Client: The target is a DUF5329 domain-containing protein from Gammaproteobacteria: MFLRVIKNALLLPFVLALSTQVFAVQSDEIKHLLAYVEATDCQYERNGKHHNGSEALAHIRKKYDYYQDDIQSAEDFIKYAATKSNLSGKHYKVHCDNQKSIKSSDWLKAELSAFRKAQN

The starting nanobody, numbered sequentially along its chain, is: DVQLVESGGGLVQPGGSLRLSCAASGRLLSVPIMGWFRQAPGKEREFIGAIDWLEDITYYALSEKGRFTISRDNSKNTLYLQMNSLRPEDTAVYYCAATRYYTGMSEEYWKYWGQGTLVTVSS

Computed backbone of the complex, before any changes:
Amino acid sequence: MFLRVIKNALLLPFVLALSTQVFAVQSDEIKHLLAYVEATDCQYERNGKHHNGSEALAHIRKKYDYYQDDIQSAEDFIKYAATKSNLSGKHYKVHCDNQKSIKSSDWLKAELSAFRKAQN
Amino acid sequence: DVQLVESGGGLVQPGGSLRLSCAASGRLLSVPIMGWFRQAPGKEREFIGAIDWLEDITYYALSEKGRFTISRDNSKNTLYLQMNSLRPEDTAVYYCAATRYYTGMSEEYWKYWGQGTLVTVSS
Repeated sequence: MFLRVIKNALLLPFVLALSTQVFAVQSDEIKHLLAYVEATDCQYERNGKHHNGSEALAHIRKKYDYYQDDIQSAEDFIKYAATKSNLSGKHYKVHCDNQKSIKSSDWLKAELSAFRKAQN
Repeated sequence: DVQLVESGGGLVQPGGSLRLSCAASGRLLSVPIMGWFRQAPGKEREFIGAIDWLEDITYYALSEKGRFTISRDNSKNTLYLQMNSLRPEDTAVYYCAATRYYTGMSEEYWKYWGQGTLVTVSS
């Protein structure tokens, strides 16, 4: 007759633990993408100018800091920090040797997908 | 919050030049986009141009090409509008504005505003 109270009490701590782990996973994903940008041998194009990996990282970190209150996921990070110039509307691009250039957003989404698969 | 204070307005003769300043203070890390607007008597507030502090780029409305220059001084948190070859139709109250995201030229998309500085171009 009295078996529901224990079940409800156990659910609350489980929900809190799951939420904490989701935030840790999102933080690790953003850290991975930042390292991926820094390590690139490709050229990062922003508003018609080309940058190396270290210069691209510095700019992306600056945008991340300005928009961090809007960034709760790796997808948000890509959208707000690494997709396009807000004012000019020009998409950032990546130029790798012997490859057609691609949008920075597509480049990072592909790496995010690969990273997530490796975590499983 | 963000506070914006314009200065440098006044009376100037046609063909003259004037530099407006906008001193910014407060949570400046939340508003990387700053711009200039003006409002002539009896008209709607008109977008002049904007600067993105993160990208170090400027954008101008087509009607003001070549006469007006937007610049910044990061050490003073100050935005400038250099106006050259001034004409009587440039007479207006000039406003500094700031926003987190650039959505468009319309004033309703801009969150923070100064109180304005009057520029009068007359003989």

Consultant: All structures and binding effects here, however plausible, are computed rather than measured.

Client: What is the net effect on binding of mutating the binder's Glu55 to Asp and Thr103 to Ala?

Consultant: Glu55, in CDR2, hydrogen-bonds to target Asn47 and Tyr92, rests against His59 and Ser85, and salt-bridges Lys63. Thr103, in CDR3, has no stable contact. The prediction is a net gain, making this variant the baseline. Asp55 keeps those bonds and adds hydrogen bonds to His59 and Ser85, while Ala103 bonds backbone to backbone with target Asn86 and touches Leu87. The shorter acid may fit this polar site better, though either mutation could be responsible.

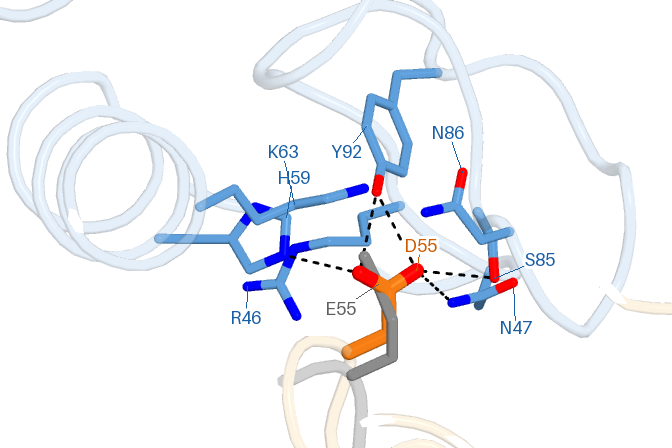
Glu55 to Asp, with the old side chain gray, the new one orange, and target residues including Asn47, His59 and Lys63 blue. These views use one predicted model apiece and draw its polar contacts as dashes; the text goes by what most predictions agree on, which may be fewer bonds.

Client: Is Asp52 to Met with Asp55 to Thr predicted to strengthen or weaken binding?

Consultant: Asp52, in CDR2, lies against target Leu87, and Asp55 holds that polar network. The pair is predicted to weaken binding greatly. No reliable bound arrangement emerges, possibly because threonine cannot replace the charge facing target Lys63.

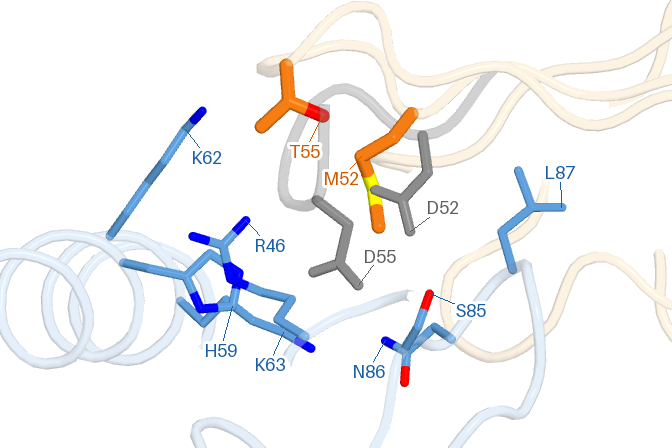
Asp52 to Met and Asp55 to Thr, overlaid on the baseline pose near target Lys63 and Leu87.

Client: I'm considering ordering Leu54 to Pro with Arg100 to Ser. Does it bind better or worse?

Consultant: Leu54 nestles against target Lys62, Tyr66 and Tyr67; Arg100 contacts both tyrosines and salt-bridges target Asp70. Predicted binding is far worse, and the binder cannot be placed with confidence. Proline may distort CDR2, and serine cannot form the salt bridge.

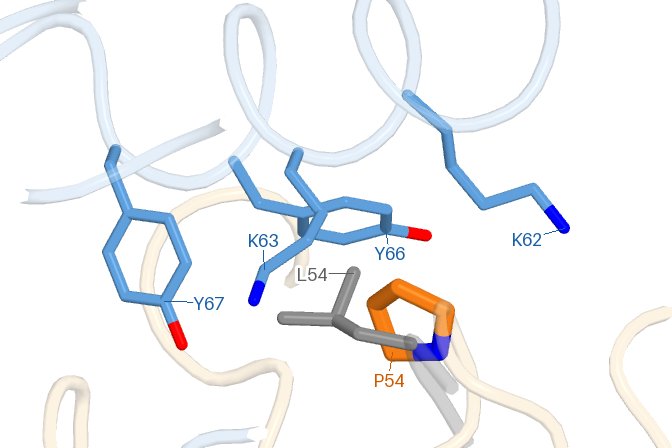
Leu54 to Pro beside target Lys62, Lys63, Tyr66 and Tyr67.

Client: How do Ser30 to Val and Pro32 to Leu affect the thermodynamic favorability of binding?

Consultant: Both CDR1 residues meet target Tyr66, Ser30 through a backbone hydrogen bond and Pro32 through packing. Computed favorability drops sharply. There is no dependable pose to inspect, but bulkier side chains might crowd the loop against this target helix.

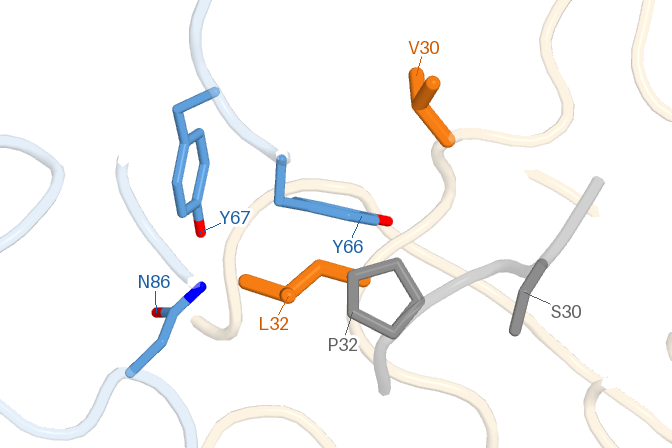
Ser30 to Val and Pro32 to Leu near target Tyr66 and Tyr67.

Client: Might Ile57 to Val with Tyr59 to Trp bind more poorly?

Consultant: These CDR2 residues both lean on target Leu87, and Ile57 also on Asn47. Yes, poorer binding is expected. The replacements keep those partners, but binder Asp55 loses its hydrogen bond to Asn47, suggesting that altered packing disturbs the neighboring polar site.

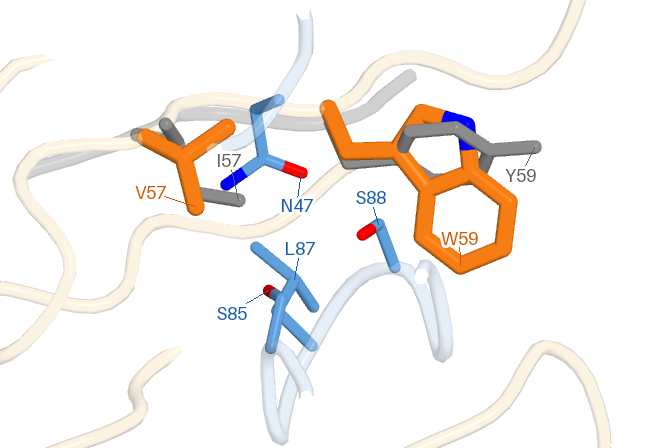
Ile57 to Val and Tyr59 to Trp near target Asn47 and Leu87.

Client: Compared with the baseline, does Asp52 to Phe with Asp55 to Ser improve binding?

Consultant: Asp52 touches target Leu87, while Asp55 pairs with Lys63 amid its hydrogen bonds. No, predicted binding declines steeply, leaving no credible pose. Losing the acids or adding bulk at binder position 52 could each explain it.

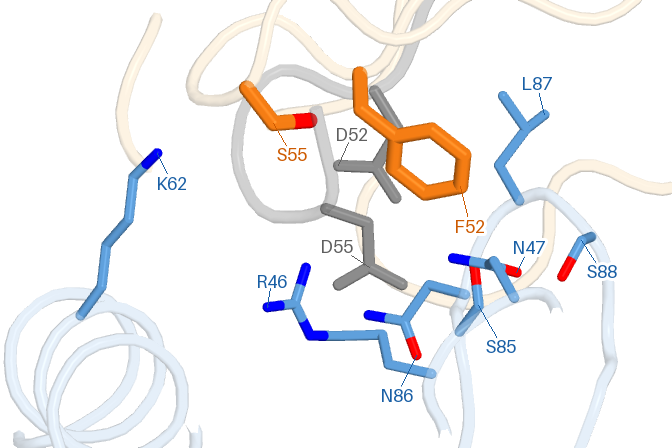
Asp52 to Phe and Asp55 to Ser, overlaid on the baseline pose near target Asn47 and Leu87.

Client: What is the net effect of Ile51 to His?

Consultant: Ile51, in CDR2, only grazes target Leu87. A net gain is predicted, and His51 joins the baseline. Histidine makes equally marginal contact, so the contacts do not explain the gain.

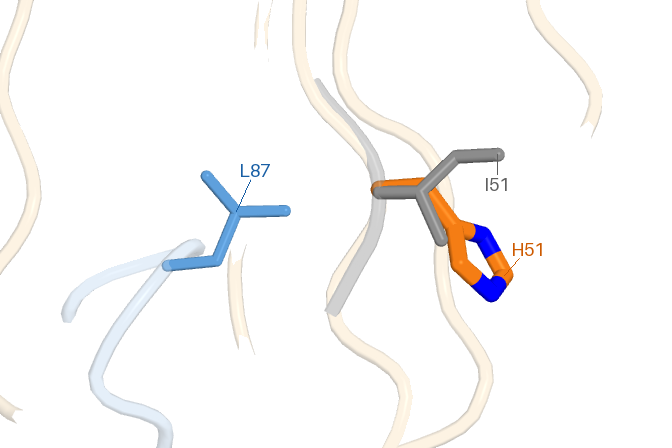
Ile51 to His near target Leu87.

Client: Should Pro32 to Ala with Tyr101 to His strengthen or weaken binding?

Consultant: Pro32 rests on target Tyr66. Tyr101, in CDR3, lies against target Tyr67 and Tyr80 and hydrogen-bonds to Asp70. Predicted binding stays about the same, so the baseline stands. Ala32 keeps the Tyr66 contact and adds a backbone hydrogen bond, while His101 shifts to bond with target Asn86. Binder Ile33 loses its packing, so gains and losses may cancel.

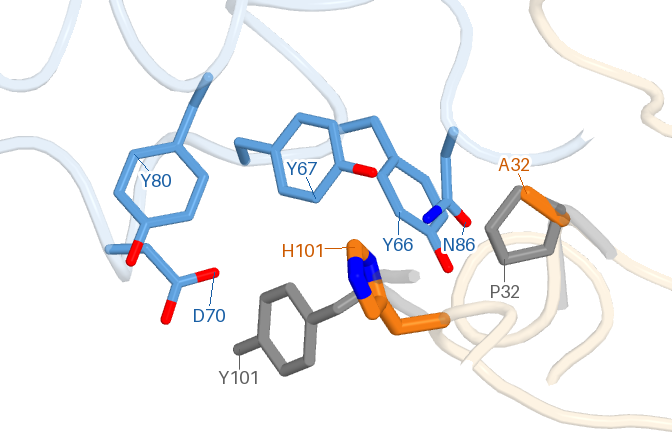
Pro32 to Ala and Tyr101 to His near target Tyr66, Tyr80 and Asn86.

Client: If I order Ile57 to Asn with Tyr102 to Leu, should I expect better or worse binding?

Consultant: Ile57 contacts target Asn47 and Leu87; Tyr102, in CDR3, contacts target Lys84 and Asn86. Expect much worse binding. Both replacements merely brush the target, and binder Asp55 and Ala103 lose their bonds to Asn47 and Asn86, respectively. Polar asparagine is probably a poor partner for Leu87, though its effect is not isolated.

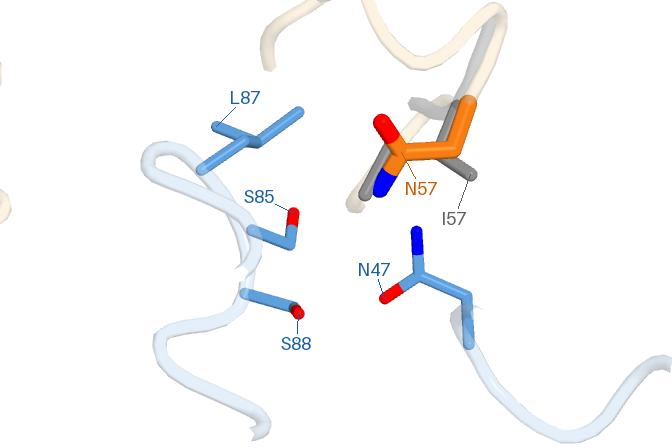
Ile57 to Asn near target Asn47, Ser85, Leu87 and Ser88.

Client: What happens to the favorability of binding with Ser30 to Tyr and Pro32 to Phe?

Consultant: Ser30's backbone and Pro32's ring both engage target Tyr66. Modelled favorability falls a long way. Those contacts survive, but binder Trp53 loses target Lys62, and binder Asp55 its bond to target Asn47. The larger rings may push CDR2 out of position.

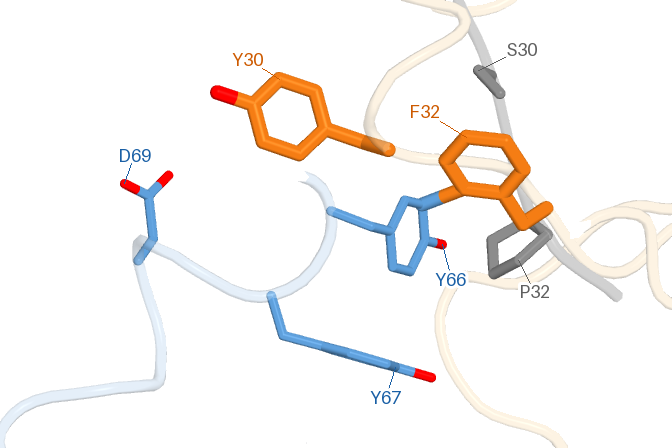
Ser30 to Tyr and Pro32 to Phe near target Tyr66, Tyr67 and Asp69.

Client: Might Tyr102 to Trp be expected to bind more poorly?

Consultant: Tyr102 sits against target Lys84 and Asn86. Yes, far poorer binding is expected. Tryptophan trades Lys84 for target Leu87, while binder Ile33 loses both Asn86 and Leu87, and Asp55 again loses target Asn47. The bigger ring plausibly displaces its neighbors from this target loop.

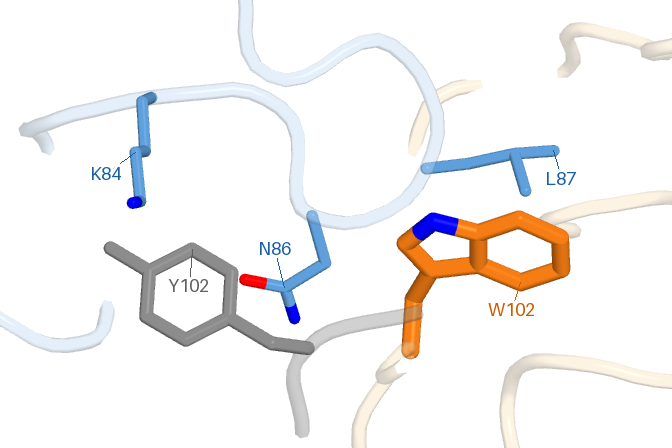
Tyr102 to Trp near target Lys84, Asn86 and Leu87.

Client: Does Val31 to Leu with Asp55 to Trp improve on the baseline?

Consultant: Val31, in CDR1, hardly reaches target Tyr66, whereas Asp55 bonds to target Asn47, His59, Lys63, Ser85 and Tyr92. No, computed binding declines severely, with no trustworthy placement. A large, uncharged ring in that polar site is the likelier cause.

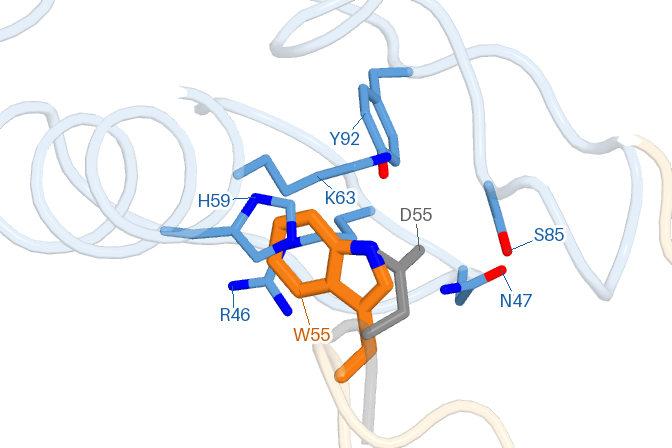
Asp55 to Trp, overlaid on the baseline pose near target His59, Lys63 and Tyr92.

Client: What net effect comes from Tyr101 to Phe with Tyr102 to Glu?

Consultant: Tyr101 contacts target Tyr67, Asp70 and Tyr80; Tyr102 contacts target Lys84 and Asn86. The prediction is a net gain, and both mutations enter the baseline. Phe101 gives up the Asp70 hydrogen bond but keeps both tyrosines. Glu102 salt-bridges Lys84, and binder Leu54 gains a backbone hydrogen bond to target His59. Charge pairing may help, but the credit cannot be divided.

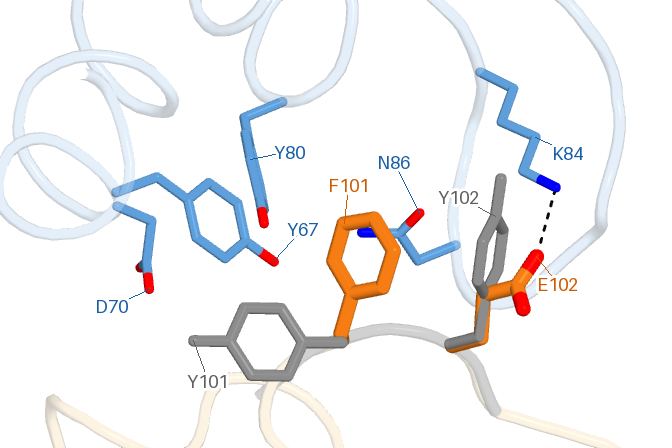
Tyr101 to Phe and Tyr102 to Glu near target Tyr67, Tyr80 and Lys84.

Client: Is Phe101 to His predicted to strengthen or weaken binding?

Consultant: Phe101 lies against target Tyr67 and Tyr80. Predicted binding is about level, and the baseline stays. Histidine keeps both contacts, suggesting that different flat rings can serve here.

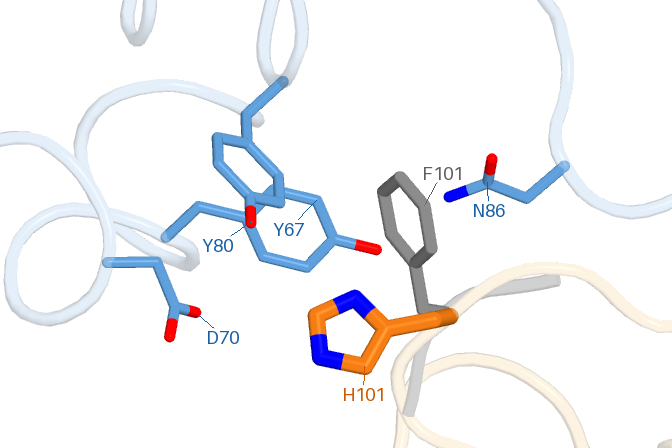
Phe101 to His near target Tyr67 and Tyr80.

Client: Before I order Asp55 to Glu with Phe101 to His, does it bind better or worse?

Consultant: Asp55 occupies the polar site around target Lys63, and Phe101 meets target Tyr67 and Tyr80. Binding is predicted to be worse. His101 keeps its partners. Glu55 adds a salt bridge to target Arg46 but loses the Ser85 hydrogen bond, and binder Leu54 loses its bond to target His59. Since His101 alone is neutral, the longer acid is probably responsible.

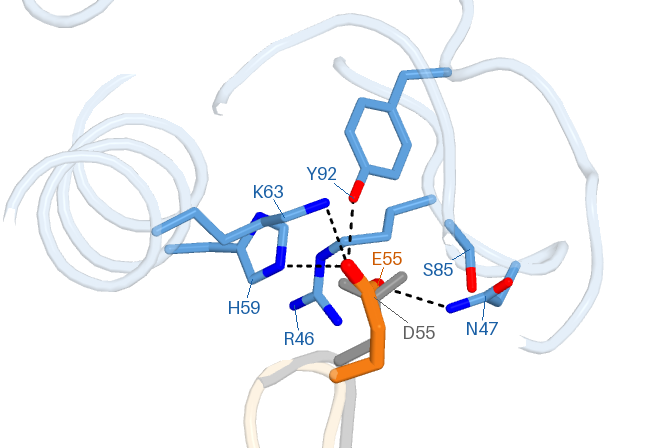
Asp55 to Glu near target Arg46, His59, Lys63 and Ser85.

Client: How does Trp53 to Leu affect the favorability of binding?

Consultant: Trp53, in CDR2, touches target Lys62 and Tyr66, with a backbone hydrogen bond to Lys62. Computed favorability is essentially unaffected, so Trp53 stays. Leucine only skims Lys62, but binder Leu54 gains a backbone bond to it, which may compensate.

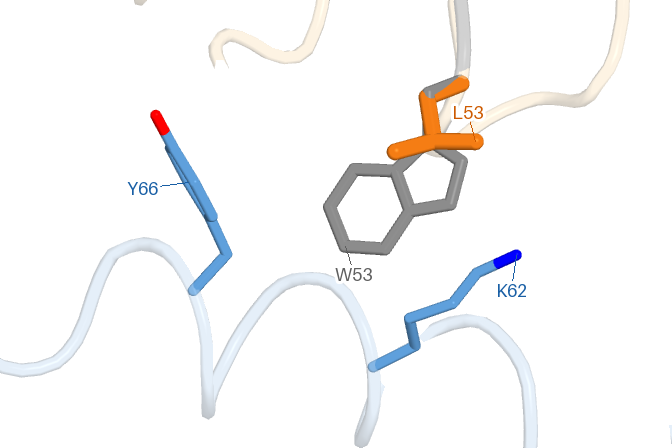
Trp53 to Leu near target Lys62 and Tyr66.

Client: Might Leu29 to Ser with Glu102 to Thr bind more poorly?

Consultant: Leu29, in CDR1, scarcely meets target Tyr66, while Glu102 salt-bridges target Lys84. No, similar binding is expected, and the baseline holds. Ser29 makes no lasting contact, Thr102 only grazes target Lys84 and Asn86, and binder Ser30 loses its bond to Tyr66. The salt bridge therefore seems dispensable.

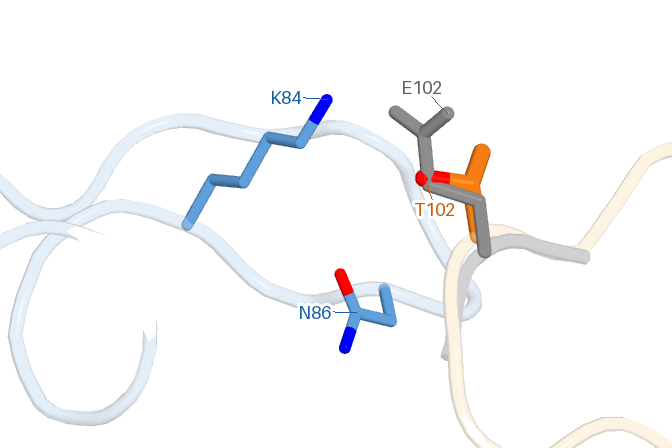
Glu102 to Thr near target Lys84 and Asn86.

Client: Which variant is best overall?

Consultant: The one combining Ile51 to His, Glu55 to Asp, Tyr101 to Phe, Tyr102 to Glu and Thr103 to Ala. It has a confidently modelled interface and is predicted to bind far better than the start: DVQLVESGGGLVQPGGSLRLSCAASGRLLSVPIMGWFRQAPGKEREFIGAHDWLDDITYYALSEKGRFTISRDNSKNTLYLQMNSLRPEDTAVYYCAATRFEAGMSEEYWKYWGQGTLVTVSS

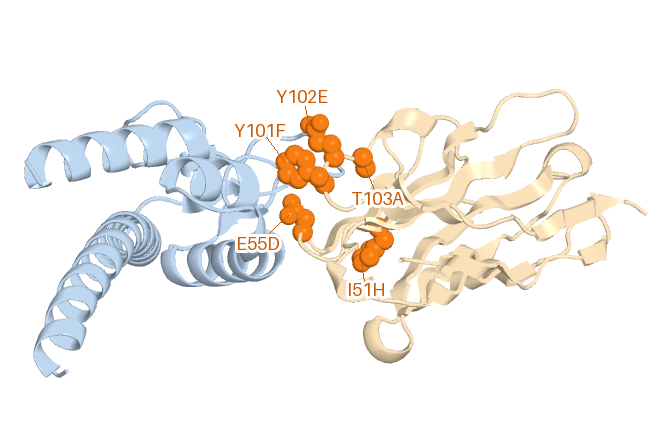
The final complex, with the target pale blue, the binder pale orange and side chains that differ from the start as orange spheres.

Client: What does this target want from a binder?

Consultant: The predictions favor a short acid at binder position 55, facing target Asn47, His59, Lys63, Ser85 and Tyr92. They favor surrounding target Leu87 with binder Ile33, Ala50, Asp52, Ile57, Tyr59 and a small Ala103. Along the target's helical face, they favor keeping the binder's hydrophobic Leu54, its Arg100 opposite target Asp70, and a flat ring at 101 against target Tyr67 and Tyr80.

Elsewhere on the binder, His51 is preferred for unclear reasons, position 53 tolerates leucine, and 102 accepts glutamate or threonine. The predictions argue against tryptophan at 102 and, from paired mutations only, against bulk at 30, 32 or 52, proline at 54, asparagine at 57, and lengthening or removing the acid at 55.